# Minibinder variants against UPF0213 protein VC_A0739

The target is UPF0213 protein VC_A0739.

Target sequence: MENLAELPSPWFVYLVRCANNALYCGITTDVSRRFAQHQKGRGAKALRGKGPLELVWSLPVADGKSAALKLEYRIKALSKSQKEALVAGMARIDQLEIIFQ

Starting binder and first reference: SKKEEEDFKEFAKMVYNYQKGKPVNELKDELEETKDDLEDQLEYARKKFGGKIPSEDMIFVILVHIARVIIVSYLLKKQKKKEGQ

Folding the sequences together gives this model.
Amino acid sequence: MENLAELPSPWFVYLVRCANNALYCGITTDVSRRFAQHQKGRGAKALRGKGPLELVWSLPVADGKSAALKLEYRIKALSKSQKEALVAGMARIDQLEIIFQ
Amino acid sequence: SKKEEEDFKEFAKMVYNYQKGKPVNELKDELEETKDDLEDQLEYARKKFGGKIPSEDMIFVILVHIARVIIVSYLLKKQKKKEGQ
Repeated sequence: MENLAELPSPWFVYLVRCANNALYCGITTDVSRRFAQHQKGRGAKALRGKGPLELVWSLPVADGKSAALKLEYRIKALSKSQKEALVAGMARIDQLEIIFQ
Repeated sequence: SKKEEEDFKEFAKMVYNYQKGKPVNELKDELEETKDDLEDQLEYARKKFGGKIPSEDMIFVILVHIARVIIVSYLLKKQKKKEGQ
């Protein structure tokens, strides 16, 4: 009998670097699986033909799916330099939100 | 739940506000991306749950992605009229 309560999987927000140095933002419950799909050309259309691809940043979002979805959209709205600051570890999301409205 | 309803409405507002006023070409690209994201969430759910009803969390994520498609589609149609396309 498999009546174990389903534990919530963490949601991740992540950034993928394209060969042209562009950054793509996505959300997933399994970063390795989703990145592999992107690499195989089975993922996002925006990433097809943009290889080689590199997974350069990911963040588990402890507050669940809603927080992860909101964070994904805020990261998508950031400028390229703001996204690069995240990748380099020079800024946190809460710092960027205040500075780069 | 009430919390999920409020989160859904907040997310819809975020999408609308960030995409509002973008040129037609940017909205077309965004629409294709959001459709791809939705398809990926559906494929993930099918693979993980084997055709059974997905978890409540997964259902919420799918609904949010559907809302993104609807909102961006609406904004694209609106912007096409403004640009005379």

All structures and binding effects described here are computed predictions, and none has been measured.

Mutant 1. Tyrosine in place of binder Asp57 is predicted to weaken binding. In the reference, this helix 3 aspartate lies against target Lys65 and forms a salt bridge with it. Tyrosine removes the charge and adds bulk, either of which could matter, but the mutant cannot be placed reliably on the target. Asp57 stays.

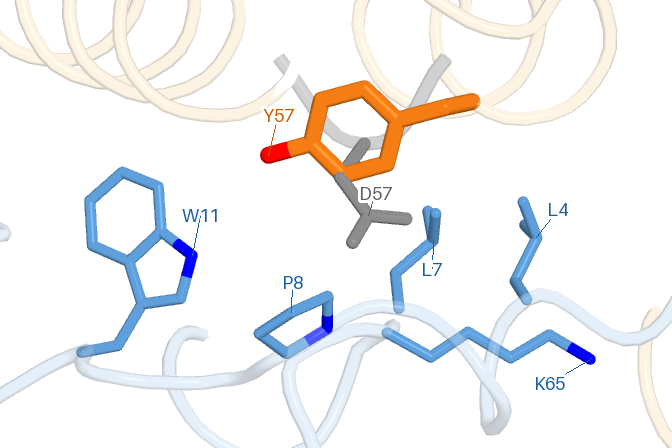
Tyrosine (orange) in place of binder Asp57 (gray), with target residues including Trp11 and Lys65 in blue. Dashes in these pictures mark polar contacts in a single prediction; a bond that most other predictions lack is treated as absent in the text.

Mutant 2. The variant with alanines in place of binder Asp36 and Val61 is predicted to bind worse. Asp36, in helix 2, hydrogen-bonds to the backbone of target Lys45, while Val61, in helix 3, rests against target Trp11 and Lys65. Alanine may be too short for either role, but the modelled complex is uncertain and the two effects cannot be separated. Neither replacement is kept.

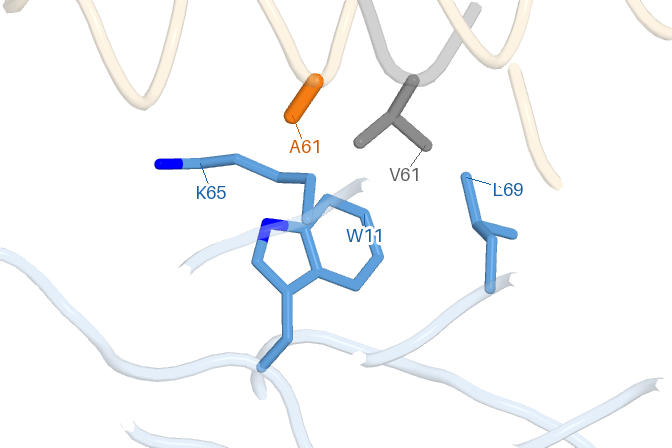
Alanine in place of binder Val61, with target Trp11, Lys65 and Leu69.

Mutant 3. Carrying phenylalanine in place of Tyr18, the binder is about unchanged in predicted binding. Either ring reaches from helix 1 to target Tyr73 and Ala77, and phenylalanine also meets target Lys76. The hydroxyl therefore appears dispensable. The reference keeps tyrosine.

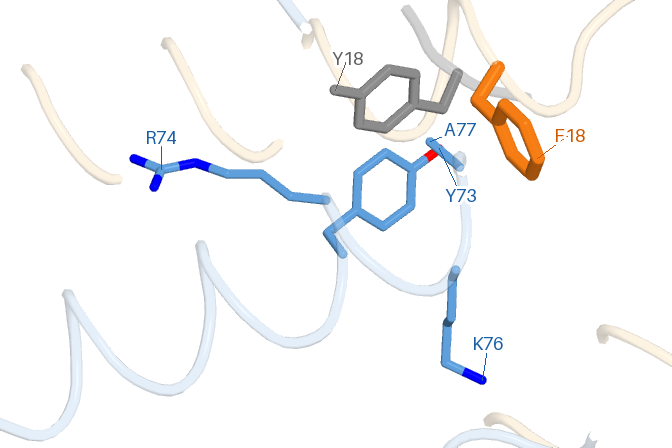
Phenylalanine in place of binder Tyr18, with target Tyr73, Lys76 and Ala77.

Mutant 4. When you put aspartate in place of binder Glu4 and valine in place of Arg68, predicted affinity holds. The shorter acid in helix 1 preserves the salt bridge to target Lys65. In helix 3, valine gives up arginine's bridge to target Glu72 but also removes a positive charge near target Lys76, so the effects may cancel. The reference stands.

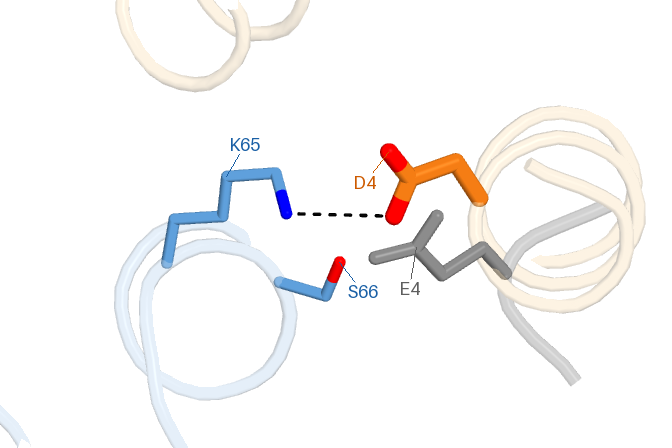
Aspartate in place of binder Glu4, with target Lys65 and Ser66.

Mutant 5. Glutamine in place of binder Glu10, with alanine in place of Met14, weakens computed binding. In the reference, these helix 1 residues supply a salt bridge to target Lys70 and packing against target Arg74, respectively. Losing either could be responsible, but there is no dependable model of the new contacts. Both replacements are dropped.

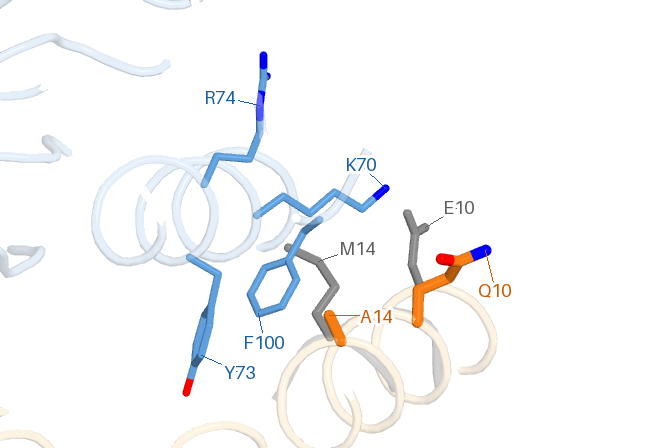
Glutamine and alanine in place of binder Glu10 and Met14, with target Lys70, Tyr73 and Arg74.

Mutant 6. The variant with aspartate in place of binder Tyr44 is predicted to bind far better. The helix 2 tyrosine hydrogen-bonds to target Thr29 and leans on Arg33. Aspartate instead forms a salt bridge with target Arg33, hydrogen-bonds to Thr28 and packs against Arg34. A small acid probably suits these neighbouring arginines, and the gain comes even though binder Asp7 loses its bridge to target Lys70. This mutant becomes the reference.

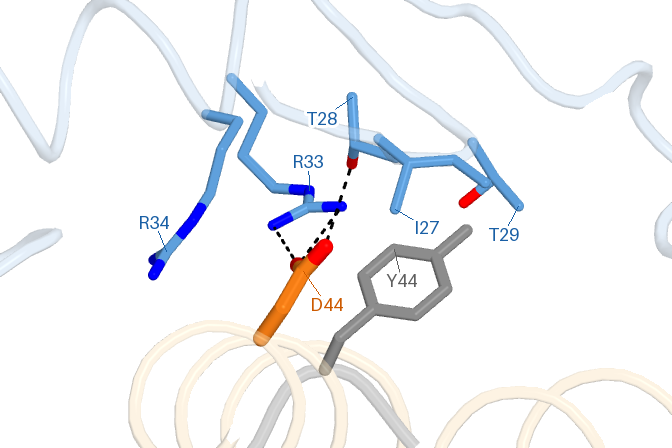
Aspartate in place of binder Tyr44, with target Thr28, Thr29, Arg33 and Arg34.

Mutant 7. Carrying aspartate in place of Lys47, the binder improves in predicted binding. One turn along helix 2 from Asp44, the lysine only grazes target Gln37 and Arg42. Aspartate makes a salt bridge with target Arg33 and a hydrogen bond with Gln37, so reversing the charge seems to complement the same basic patch. This is the new reference.

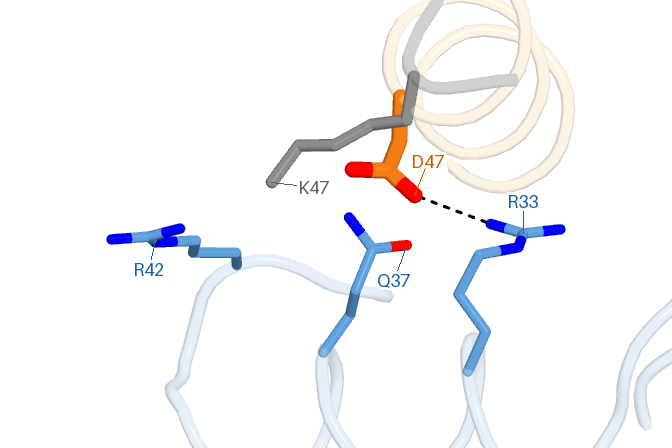
Aspartate in place of binder Lys47, with target Arg33, Gln37 and Arg42.

Mutant 8. When you put aspartate in place of binder Glu4 on its own, computed affinity stays about level. Packing against target Lys65 is lost but the salt bridge survives, suggesting that side-chain length matters little here. Glu4 is retained.

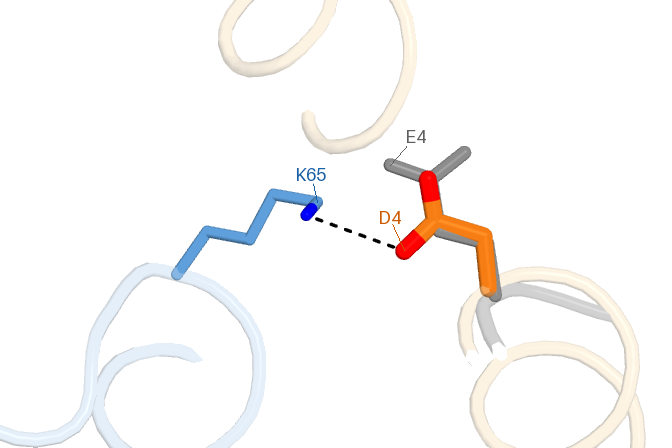
Aspartate in place of binder Glu4, with target Lys65.

Mutant 9. Phenylalanine in place of binder Met14 is expected to weaken binding. In the current reference, methionine nestles against target Tyr73 and Phe100, whereas the new ring only brushes target Phe100 and Gln101. A flexible chain may fit this spot more closely than a rigid ring can. Met14 stays.

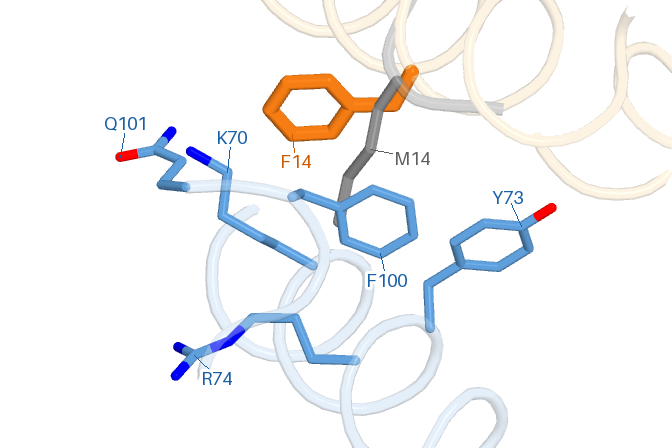
Phenylalanine in place of binder Met14, with target Tyr73, Phe100 and Gln101.

Mutant 10. The variant with asparagine in place of binder Asp37 is modelled to bind about as well. The helix 2 aspartate forms a salt bridge with target Lys76 but sits near the like charge of target Glu72. Asparagine hydrogen-bonds to that lysine, and binder His65 gains a hydrogen bond to the glutamate. Reduced repulsion may offset the lost bridge. The reference is unchanged.

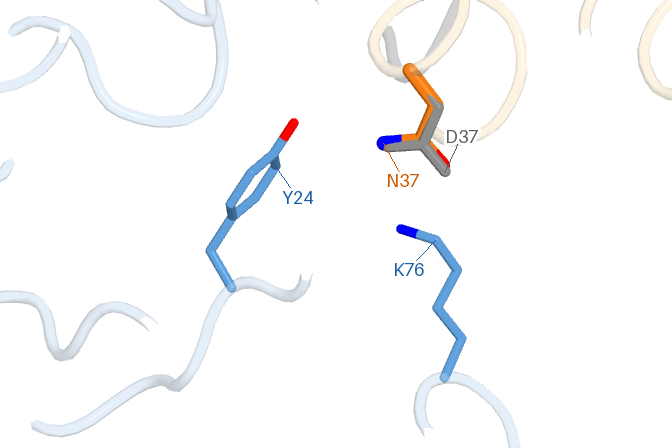
Asparagine in place of binder Asp37, with target Tyr24 and Lys76.

Mutant 11. Carrying leucine in place of Tyr18, the binder is impaired in predicted binding. Tyrosine spans target Tyr73, Ala77 and Phe100, of which leucine reaches only Tyr73. Since phenylalanine is tolerated, leucine's shorter, branched shape is a likelier cause than the missing hydroxyl. The replacement is not kept.

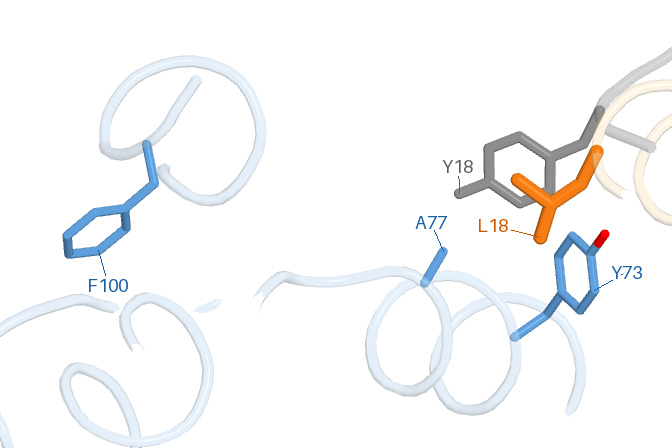
Leucine in place of binder Tyr18, with target Tyr73, Ala77 and Phe100.

Mutant 12. When you put isoleucines in place of binder Phe11 and Gln41, predicted affinity rises. In helix 1, Ile11 keeps the ring's contacts with target Leu69 and Lys70 but not Ser66. In helix 2, Ile41 loses glutamine's hydrogen bond to the backbone of target Ile27 and scarcely reaches that residue. These contacts do not explain the gain, and neither replacement can be credited alone. Both enter the reference.

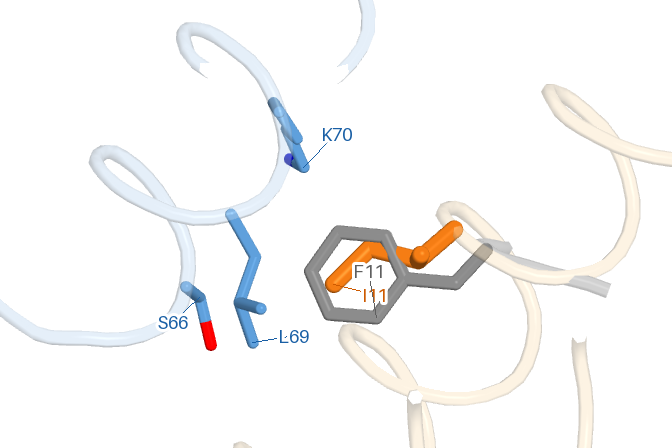
Isoleucine in place of binder Phe11, with target Ser66, Leu69 and Lys70.

Mutant 13. Tryptophan in place of binder Asp57 greatly weakens predicted binding. The large ring still lies against target Lys65 and adds contacts with target Trp11 and Thr29, but the salt bridge is gone. Extra packing apparently cannot replace the charge pair, which agrees with the result for tyrosine. Asp57 stays.

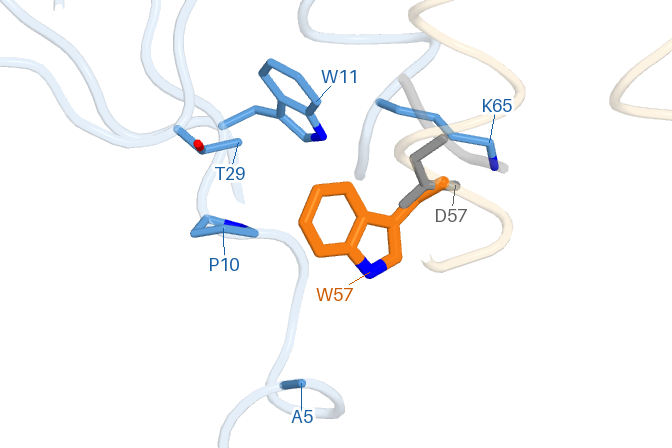
Tryptophan in place of binder Asp57, with target Trp11, Thr29 and Lys65.

Mutant 14. The variant with aspartate in place of binder Glu4, now alongside Ile11 and Ile41, is predicted to bind about as well as the reference. Again the shorter acid keeps the salt bridge to target Lys65 while giving up packing against it. It is not carried forward.

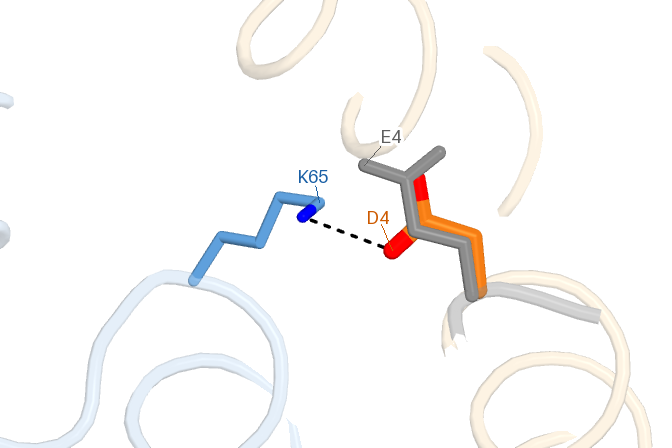
Aspartate in place of binder Glu4, beside target Lys65.

Mutant 15. Carrying methionine in place of Tyr18, the binder is essentially unchanged in computed binding. Like leucine, methionine touches target Tyr73 and loses Ala77 and Phe100, so those losses alone cannot explain leucine's result. An unbranched chain may adapt more easily, although the reference also differs between the two mutants. Tyr18 is retained.

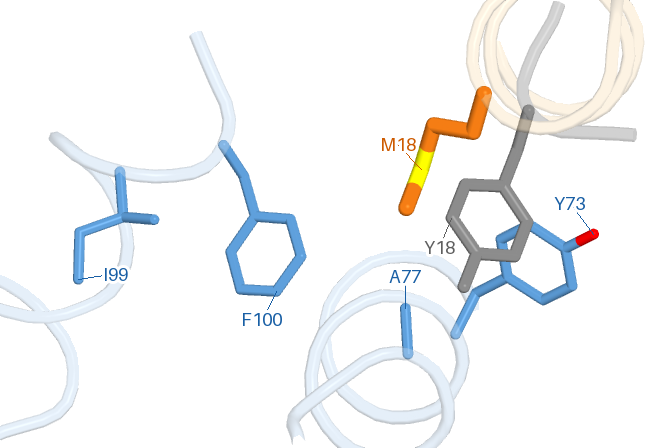
Methionine in place of binder Tyr18, with target Tyr73, Ala77 and Phe100.

Mutant 16. When you put glutamine in place of binder Asp57 and leucine in place of Val64, predicted affinity falls sharply. Glutamine hydrogen-bonds to target Trp11 and touches Lys65 without a salt bridge. Further along helix 3, leucine meets target Leu69 as valine does, while elsewhere binder Met14 loses contact with target Tyr73. Loss of charge would fit the other results at position 57, but leucine may contribute. Neither is kept.

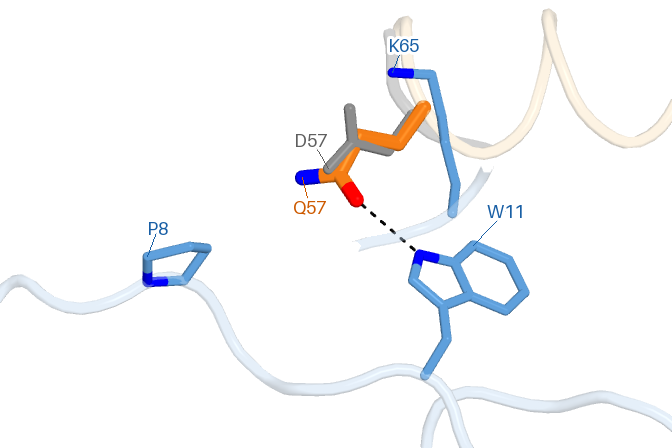
Glutamine in place of binder Asp57, with target Pro8, Trp11 and Lys65.

Mutant 17. Lysine in place of binder Glu10, with phenylalanine in place of Pro54, leaves predicted binding much as it is. The salt bridge to target Lys70 gives way to a glancing contact, and loop position 54 has no lasting contact before or after. The bridge seems dispensable, which points tentatively to the loss of Met14 as the cause in mutant 5. The reference stands.

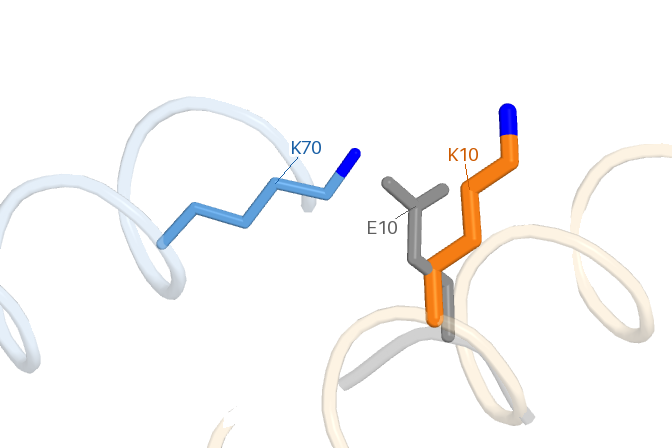
Lysine in place of binder Glu10, with target Lys70.

Mutant 18. The variant with glutamates in place of binder Thr34 and Asp47 is expected to bind about as well. In helix 2, Thr34 has no stable target contact, and Glu34 only skims target Tyr73 and Lys76. Glu47 loses the bridge to target Arg33 but hydrogen-bonds to Gln37, so an acid may suit this site without that particular pairing. Neither replacement is carried forward.

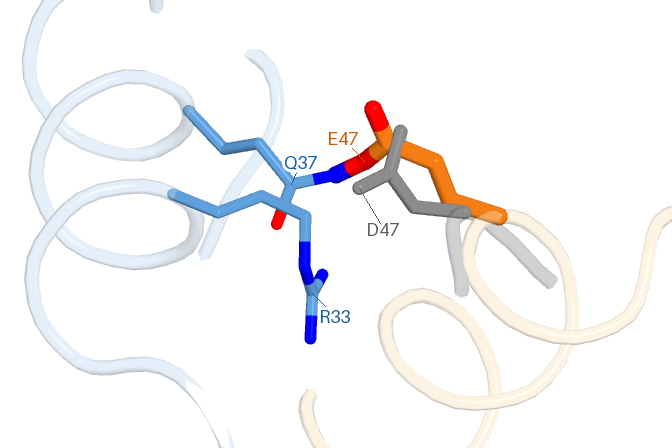
Glutamate in place of binder Asp47, with target Arg33 and Gln37.

Mutant 19. Carrying arginine in place of Glu39, the binder roughly matches the reference in predicted binding. Both helix 2 side chains make only marginal contact with target Lys45, which may be why reversing the charge matters little. Binder Asp36 gains hydrogen bonds to the backbone of target Lys45 and Ala46 without evident net benefit. Glu39 stays.

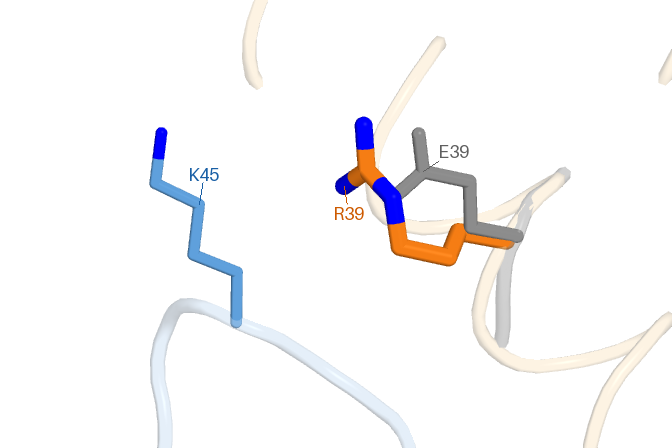
Arginine in place of binder Glu39, with target Lys45.

The best design overall is mutant 12, which carries Ile11, Ile41, Asp44 and Asp47. Its interface is modelled with confidence, and it is predicted to bind far better than the starting binder.

Final sequence: SKKEEEDFKEIAKMVYNYQKGKPVNELKDELEETKDDLEDILEDARDKFGGKIPSEDMIFVILVHIARVIIVSYLLKKQKKKEGQ

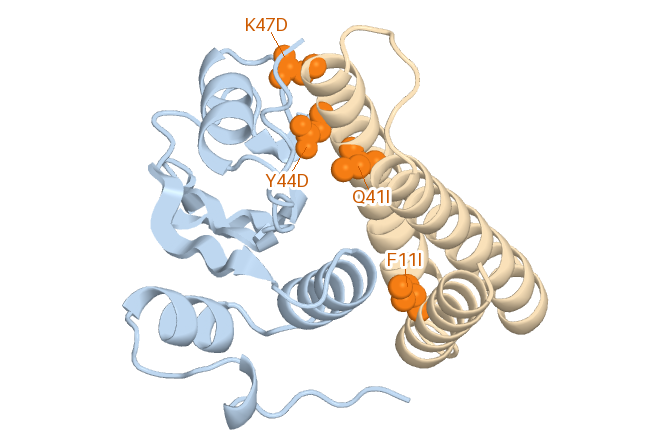
The final complex, with the target pale blue, the binder pale orange and side chains that differ from the start as orange spheres.

The predictions favor a binder that sets acids opposite the target's basic residues. Aspartates at binder positions 44 and 47 each improve predicted binding and, with Asp40, face target Arg33 and Arg34. Binder Asp57 pairs with target Lys65, and every mutant that replaces it fares worse. Either acid serves at binder position 4.

They also favor nonpolar packing on target Trp11, Leu69, Tyr73 and Phe100. This means methionine at binder position 14, an aromatic ring or methionine at 18, and isoleucine at 11, which is supported only together with isoleucine at 41. Binder Met58, Phe60, Val61 and Val64 complete this surface in the model, though none is tested alone. The choices to avoid are tyrosine at binder position 44, lysine at 47, phenylalanine at 14, leucine at 18, and bulky or uncharged side chains at 57, even when they add contacts.